# Designing a minibinder for a carboxypeptidase-like regulatory domain

The target is a carboxypeptidase-like regulatory domain-containing protein from the Patescibacteria group.

Target sequence: MNPDFNLRKQLEIYFFISIAIVAISYGSWRAYPLIRGPSITVFSPKDGDIVSSSTFQIFGRVSHVKNISVQGRPIPIDTDGNFSEILVSFSPYTIITLTATDFYDKTITKTLRVTPKK

Starting binder: SLKKLIKKLRKEIKKVQKKIVKIIKKILKKKGLNPDPAEAMVMSPHPMSPEHMDYYNEVYEQAADDPEDMQELNMLLTDLLYFQLRLEAAEAQ

Predicted starting complex, target first:
Amino acid sequence: MNPDFNLRKQLEIYFFISIAIVAISYGSWRAYPLIRGPSITVFSPKDGDIVSSSTFQIFGRVSHVKNISVQGRPIPIDTDGNFSEILVSFSPYTIITLTATDFYDKTITKTLRVTPKK
Amino acid sequence: SLKKLIKKLRKEIKKVQKKIVKIIKKILKKKGLNPDPAEAMVMSPHPMSPEHMDYYNEVYEQAADDPEDMQELNMLLTDLLYFQLRLEAAEAQ
Repeated sequence: MNPDFNLRKQLEIYFFISIAIVAISYGSWRAYPLIRGPSITVFSPKDGDIVSSSTFQIFGRVSHVKNISVQGRPIPIDTDGNFSEILVSFSPYTIITLTATDFYDKTITKTLRVTPKK
Repeated sequence: SLKKLIKKLRKEIKKVQKKIVKIIKKILKKKGLNPDPAEAMVMSPHPMSPEHMDYYNEVYEQAADDPEDMQELNMLLTDLLYFQLRLEAAEAQ
């Protein structure tokens, strides 16, 4: 009987869909802390940028970071993870070193090179 | 107190300036240049004026072939900027 065959197949499909939803939800929940590590994102300046003056501002955001330092100096992070600092730039180039420490004492380092405009 | 903070910041600025003189003399001596003017240039009033920044950039260019000296000078000048900005903010209160 065609109705019984279609109903069984529909129930099997719904059962597998339910299992897939549960597996994806559980897997996502369990994997989430493992794939999120500390990160530093710099909005301005970008690597290789030309800055217009001998002093300039760096803007960025961190994720999962307890502490950040720029050029070896600790700087404050707002509640959203944003940071801003005034730095100096010299010819032929300046290397900006950012170091961030997460809550497990894991550190990451990001470097940028900027060049002052003549 | 505010006066105590200002005195502390002026002391920190002088400490950083002396370190800057030391690294500038090191850079100039490596290049066979006269290091004697460095103290007068660095220790003069208004330590982050355009004239001082021009001098620092001139010295920084001499260090271009030694990344360790470039980094040390940049870090010290960044510290000087930090303390000078804090001093200016404190004096404005």

Nothing here is measured: every structure and every effect on binding is a prediction.

## The target's F90–Y93 loop and the strand before it

Would the binder bind better or worse after A64→Y? Neither: predicted binding is similar, and the starting design remains the incumbent, the best so far. On binder helix 3, A64 rests against target P92, whereas tyrosine only brushes P92 and Y93. The larger side chain apparently finds no snug place for its ring.

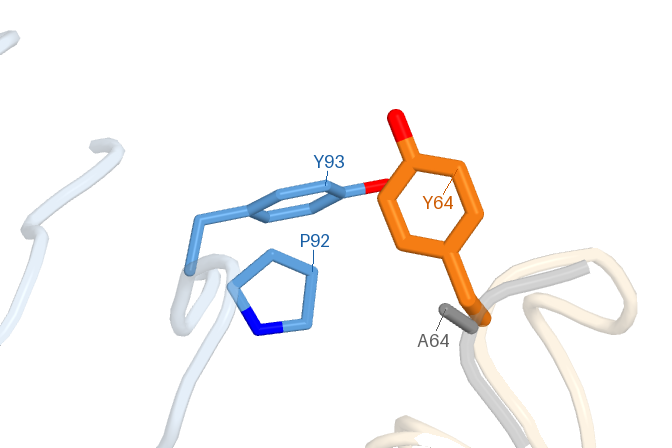
A64→Y beside target P92 and Y93, with the old side chain gray, the new one orange and target residues blue. Here and below, any dashes link polar atoms that lie close in one sampled model; some don't hold up in repeat predictions, and the text doesn't count them.

Will Y60→F let the binder engage the target more strongly? No, less strongly in the prediction, so tyrosine stays. From helix 3, Y60 lies against target F90 and S91 and hydrogen-bonds to the backbone of Y93. With phenylalanine, the binder cannot be placed reliably. Since only a hydroxyl is removed, that hydrogen bond probably matters.

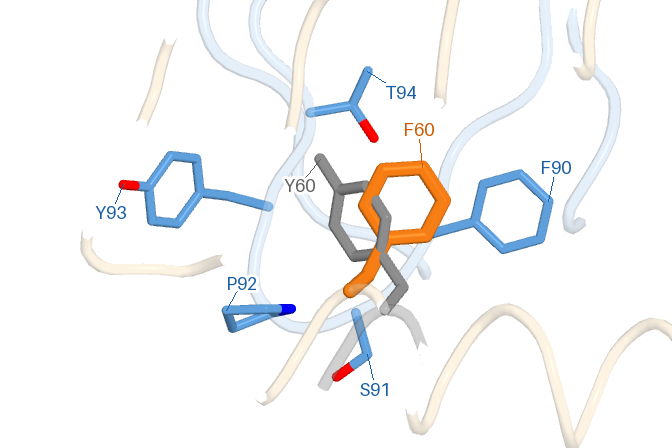
Y60→F with the target stretch from F90 to T94.

Does L85→K give the target a stronger partner than the incumbent? No, a weaker one is predicted. L85, on binder helix 4, touches I86 in a target strand, and the lysine variant has no dependable binding geometry. A charged side chain seems a poor match for this hydrophobic spot.

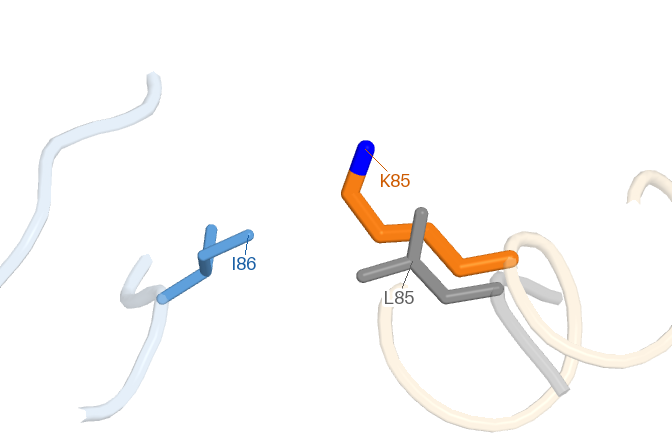
L85→K next to target I86.

Would L77→I be a step backward for this binder? No, it is a large predicted step forward, and the variant becomes the incumbent. On helix 4, leucine contacts target F90, while isoleucine reaches both V88 and F90. Branching closer to the backbone may fit this nonpolar patch better, enough to outweigh the loss of the contact between binder A64 and target P92.

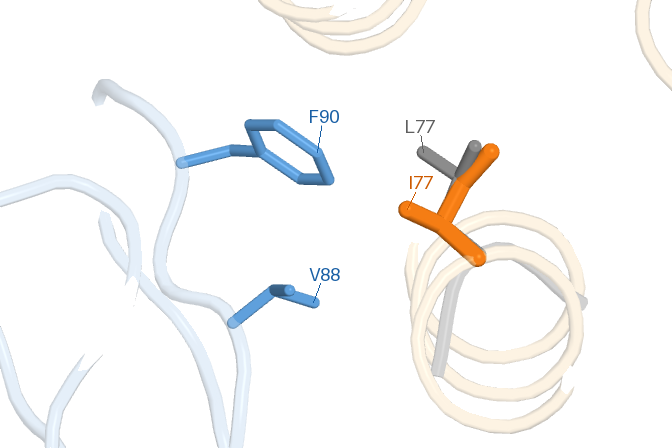
L77→I with target V88 and F90.

## Around target R73 and I86

What should L81→I/Y82→L do to the strength of binding, if anything? It is expected to weaken it greatly. These helix 4 residues meet the target side by side, L81 at I86 and Y82 at R73, and the variant's placement is uncertain. Both replacements are hydrophobic, so that property alone appears insufficient, but this step cannot assign the loss to either one.

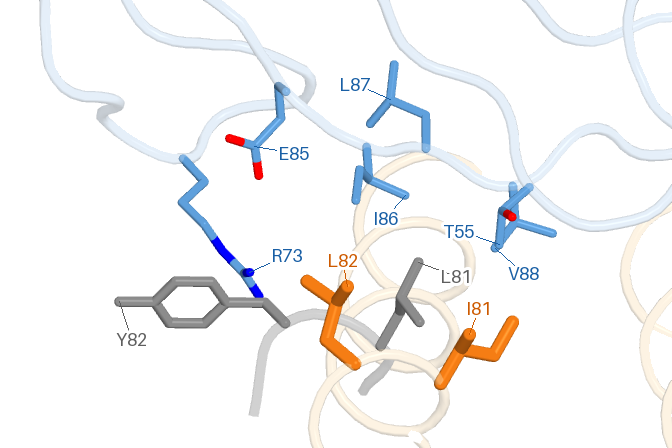
L81→I/Y82→L with target T55, R73 and E85 through V88.

What is the expected binding outcome of Y82→D? Probably diminished binding, so the incumbent stands. Tyrosine leans on target R73. Aspartate keeps that contact and adds a salt bridge, but it also sits near the negative charge of target E85. Repulsion, the loss of the aromatic surface, or both may cost more than the salt bridge returns.

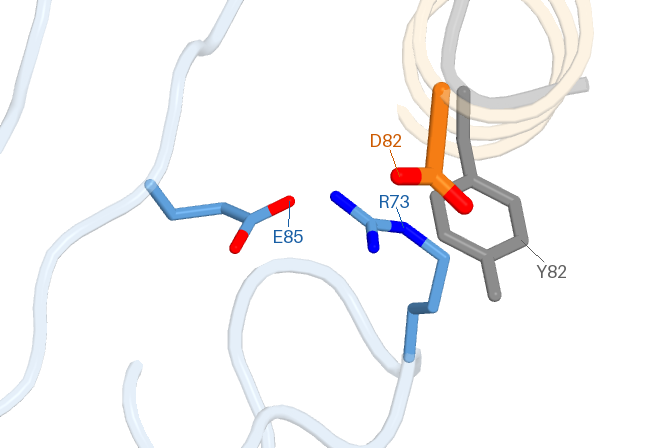
Y82→D with target R73 and E85.

## Binder helix 3 along the loop

Would the binder bind better or worse after E61→A? Much worse, according to the prediction. In the incumbent, E61 sits against target S91, which alanine only grazes. Shortening the side chain may remove support for the loop, although this modest change in contact does not fully explain so large a loss.

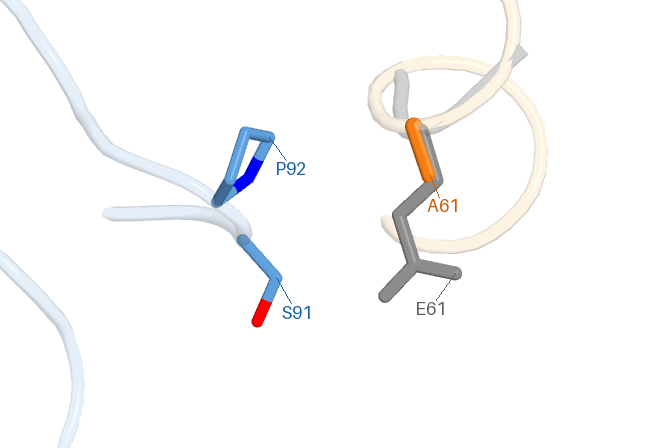
E61→A near target S91 and P92.

Will M53→E let the binder engage the target more strongly? No, the modelled binding is far weaker. Binder M53 lies against target F90, and no trustworthy arrangement emerges with glutamate. Methionine is flexible and nonpolar, well suited to an aromatic neighbor, whereas a carboxylate would probably pay heavily for giving up water there.

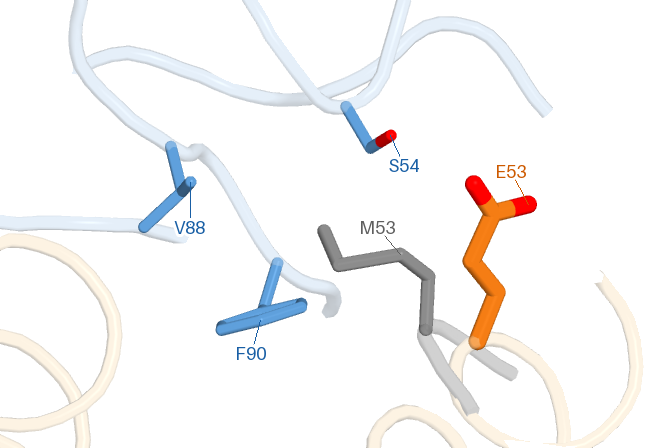
M53→E, overlaid on the earlier design's pose, with target S54, V88 and F90.

Does N57→L/D79→S give the target a stronger partner? No, a far weaker one is predicted. Binder N57 touches target F90 and hydrogen-bonds to the backbone of S91, while D79, on helix 4, forms a salt bridge with target R73. The variant cannot be positioned with confidence. Each substitution removes a group that made a polar link, so either could be responsible.

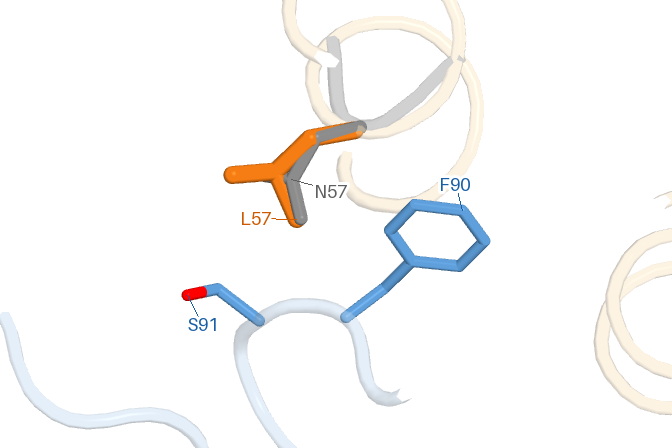
N57→L, overlaid on the earlier design's pose, with target F90 and S91.

Would N57→L alone be a step backward? Yes, predicted binding worsens greatly, and the placement is again uncertain. This substitution is therefore enough to cause a large loss, while the effect of D79→S remains unknown. Leucine resembles asparagine in size, but its side chain cannot hydrogen-bond to the backbone of target S91, which suggests that the amide is the valuable part.

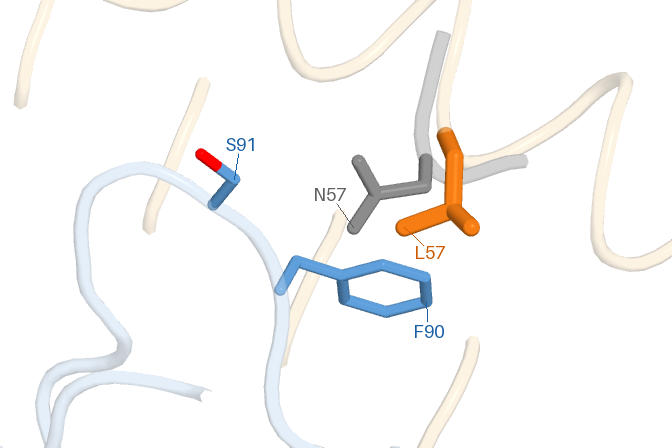
N57→L beside target F90 and S91.

What would you expect Y56→F/M70→Q to do to binding? The prediction is a sharp weakening, and neither substitution is kept. Binder Y56 rests on target F90, which phenylalanine hardly reaches. On helix 4, M70 meets target Y93, while glutamine finds no lasting partner.

Elsewhere, binder M53 loses target F90, binder Y60 loses target P92, and binder N74 trades a hydrogen bond to the backbone of target V88 for contact with F90. The fit around the loop seems to loosen, though the two substitutions cannot be judged separately.

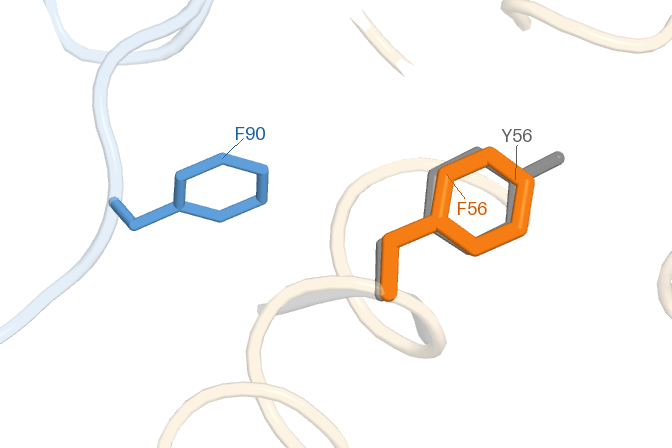
Y56→F next to target F90.

## Binder helix 4 across the strand and target Q71–R73

What is the expected binding outcome of L81→F? Probably greatly diminished binding. Binder L81 contacts target I86, and with phenylalanine the complex has no reliable geometry. A broad, rigid ring may be too bulky for the space between helix and strand.

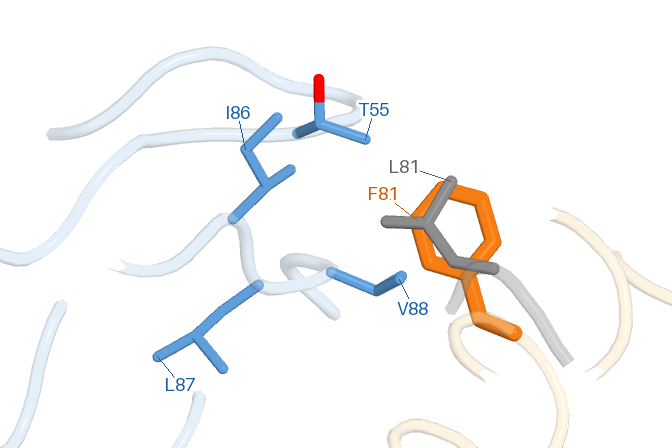
L81→F with target T55, I86, L87 and V88.

Would the binder bind better or worse after D79→E? Neither, it is predicted to be similar, and D79 stays. Aspartate forms a salt bridge with target R73, whereas the longer glutamate makes only glancing contact. The precise bridge thus seems dispensable, at least while a negative charge remains nearby.

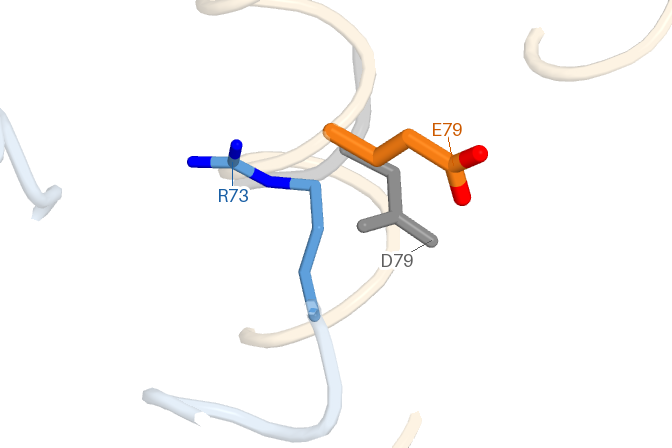
D79→E beside target R73.

Will Y82→S let the binder engage the target more strongly? No, it is expected to bind less strongly. Serine hydrogen-bonds to target R73 in place of tyrosine's packing. As with aspartate, a new polar link comes with a poorer outcome, suggesting that the ring's broad contact with the arginine is worth more.

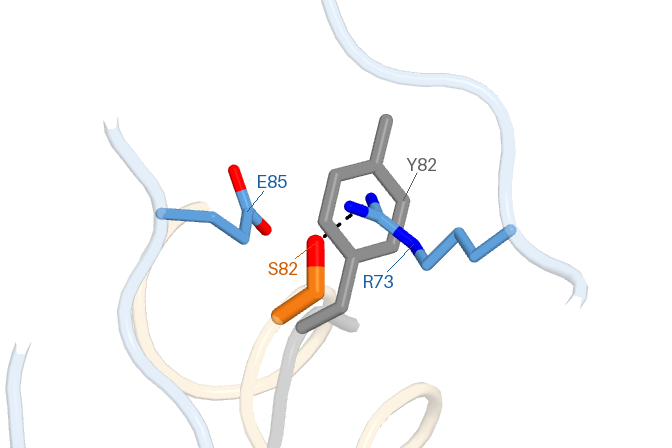
Y82→S with target R73 and E85.

Does M75→Y/D79→Q give the target a stronger partner than the incumbent? No, a much weaker one in the prediction. Binder M75 lies against target Q71 and binder D79 pairs with target R73, but where the variant sits is unclear. Added bulk at 75 and lost charge at 79 are both plausible causes, and this step does not distinguish them.

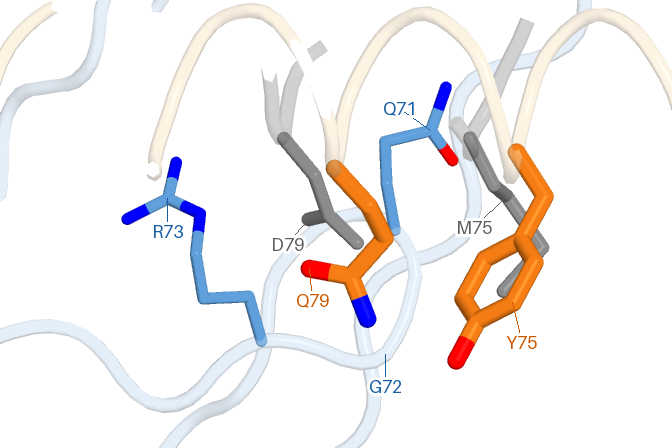
M75→Y/D79→Q with target Q71, G72 and R73.

## Around target S91 and Q71

Would E61→F be a step backward? No, the prediction is more like standing still, so E61 remains on helix 3. Glutamate rests against target S91, while phenylalanine skims S91 and P92, and binder A64 regains its contact with target P92. Set beside the alanine result, this suggests that position 61 benefits from some bulk without needing a charge.

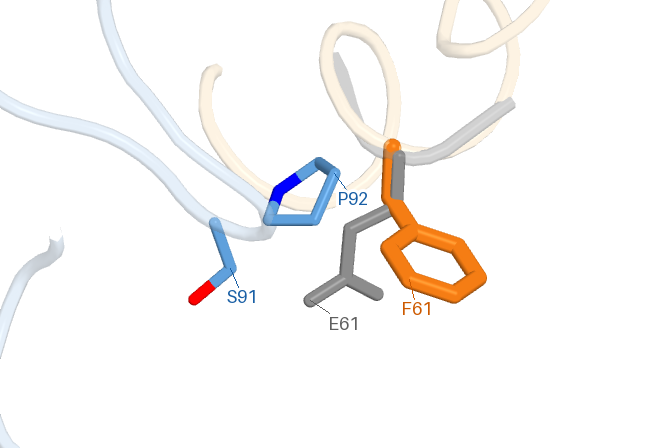
E61→F near target S91 and P92.

What should T78→D do to the strength of binding, if anything? It is predicted to strengthen it, and it joins L77→I in the incumbent. On helix 4, threonine only brushes target Q71, R73 and I86 through V88. Aspartate settles against target Q71 and L87 and hydrogen-bonds to Q71 and the backbone of V88, so directed polar links probably replace a loose fit.

Binder N74 also gains contact with target F90, and binder L81 with target L87. These gains apparently outweigh losses on helix 3, where M53 and Y56 let go of target F90 and Y60 of target P92.

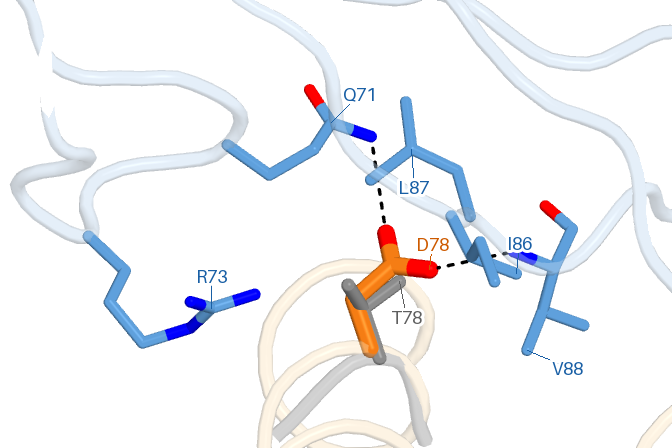
T78→D with target Q71, R73, I86, L87 and V88.

What is the expected binding outcome of N57→Q/E88→D? Probably improved binding, and both substitutions enter the incumbent. On helix 3, glutamine retains asparagine's contacts with target F90 and S91, including the hydrogen bond to the S91 backbone. Binder position 88, on helix 4, has no consistent target contact before or after.

Binder M53 and Y56 return to target F90, and the binder's own Q71 gains a hydrogen bond to the backbone of target I95. The longer amide may let both helices sit more favorably, but neither substitution is tested alone, so the credit belongs to the pair.

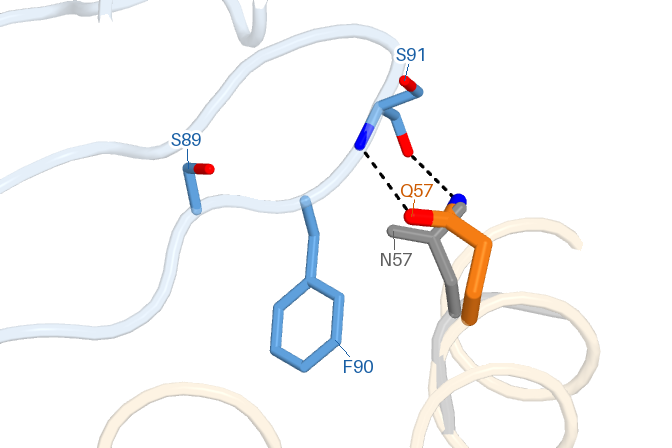
N57→Q with target S89, F90 and S91.

## The whole interface

The best design carries N57→Q/L77→I/T78→D/E88→D. Its interface is modelled with confidence, and it is predicted to bind far better than the start.

Final binder: SLKKLIKKLRKEIKKVQKKIVKIIKKILKKKGLNPDPAEAMVMSPHPMSPEHMDYYQEVYEQAADDPEDMQELNMLIDDLLYFQLRLDAAEAQ

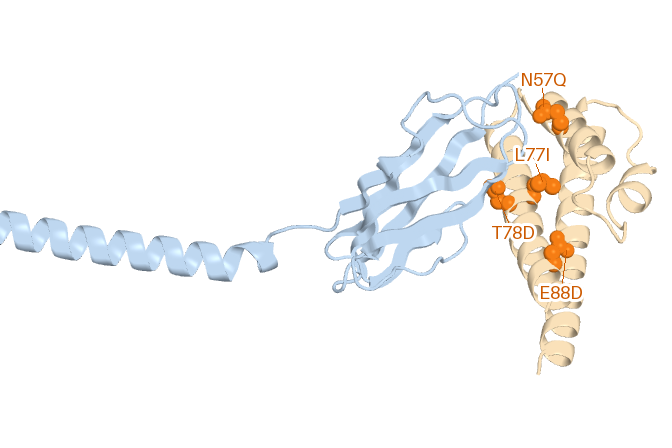
The final complex, with the target pale blue, the binder pale orange and the side chains that differ from the start as orange spheres.

The predictions favor a binder that surrounds target F90 and covers the adjoining I86–V88 strand with nonpolar surface. Binder M53, Y56, Y60 and I77 gather around F90, while L81 and L85 lie along the strand. Shape matters: isoleucine is strongly preferred to leucine at 77, and leucine to phenylalanine at 81.

They also favor side chains that hydrogen-bond to the target's backbone: an amide at binder position 57 for S91, tyrosine at 60 for Y93, and aspartate at 78 for V88, with a further bond to target Q71. Beside target R73, tyrosine is preferred at binder position 82, and either acidic residue serves at 79. Binder position 61 accepts glutamate or phenylalanine, while enlarging 64 to tyrosine brings no benefit.

The changes to avoid in the binder, on these predictions, are glutamate at 53, lysine at 85, removing the hydrogen-bonding group at 57 or 60, shrinking 61 to alanine, and exchanging the ring at 82 for a small polar side chain, even one that makes a new bond.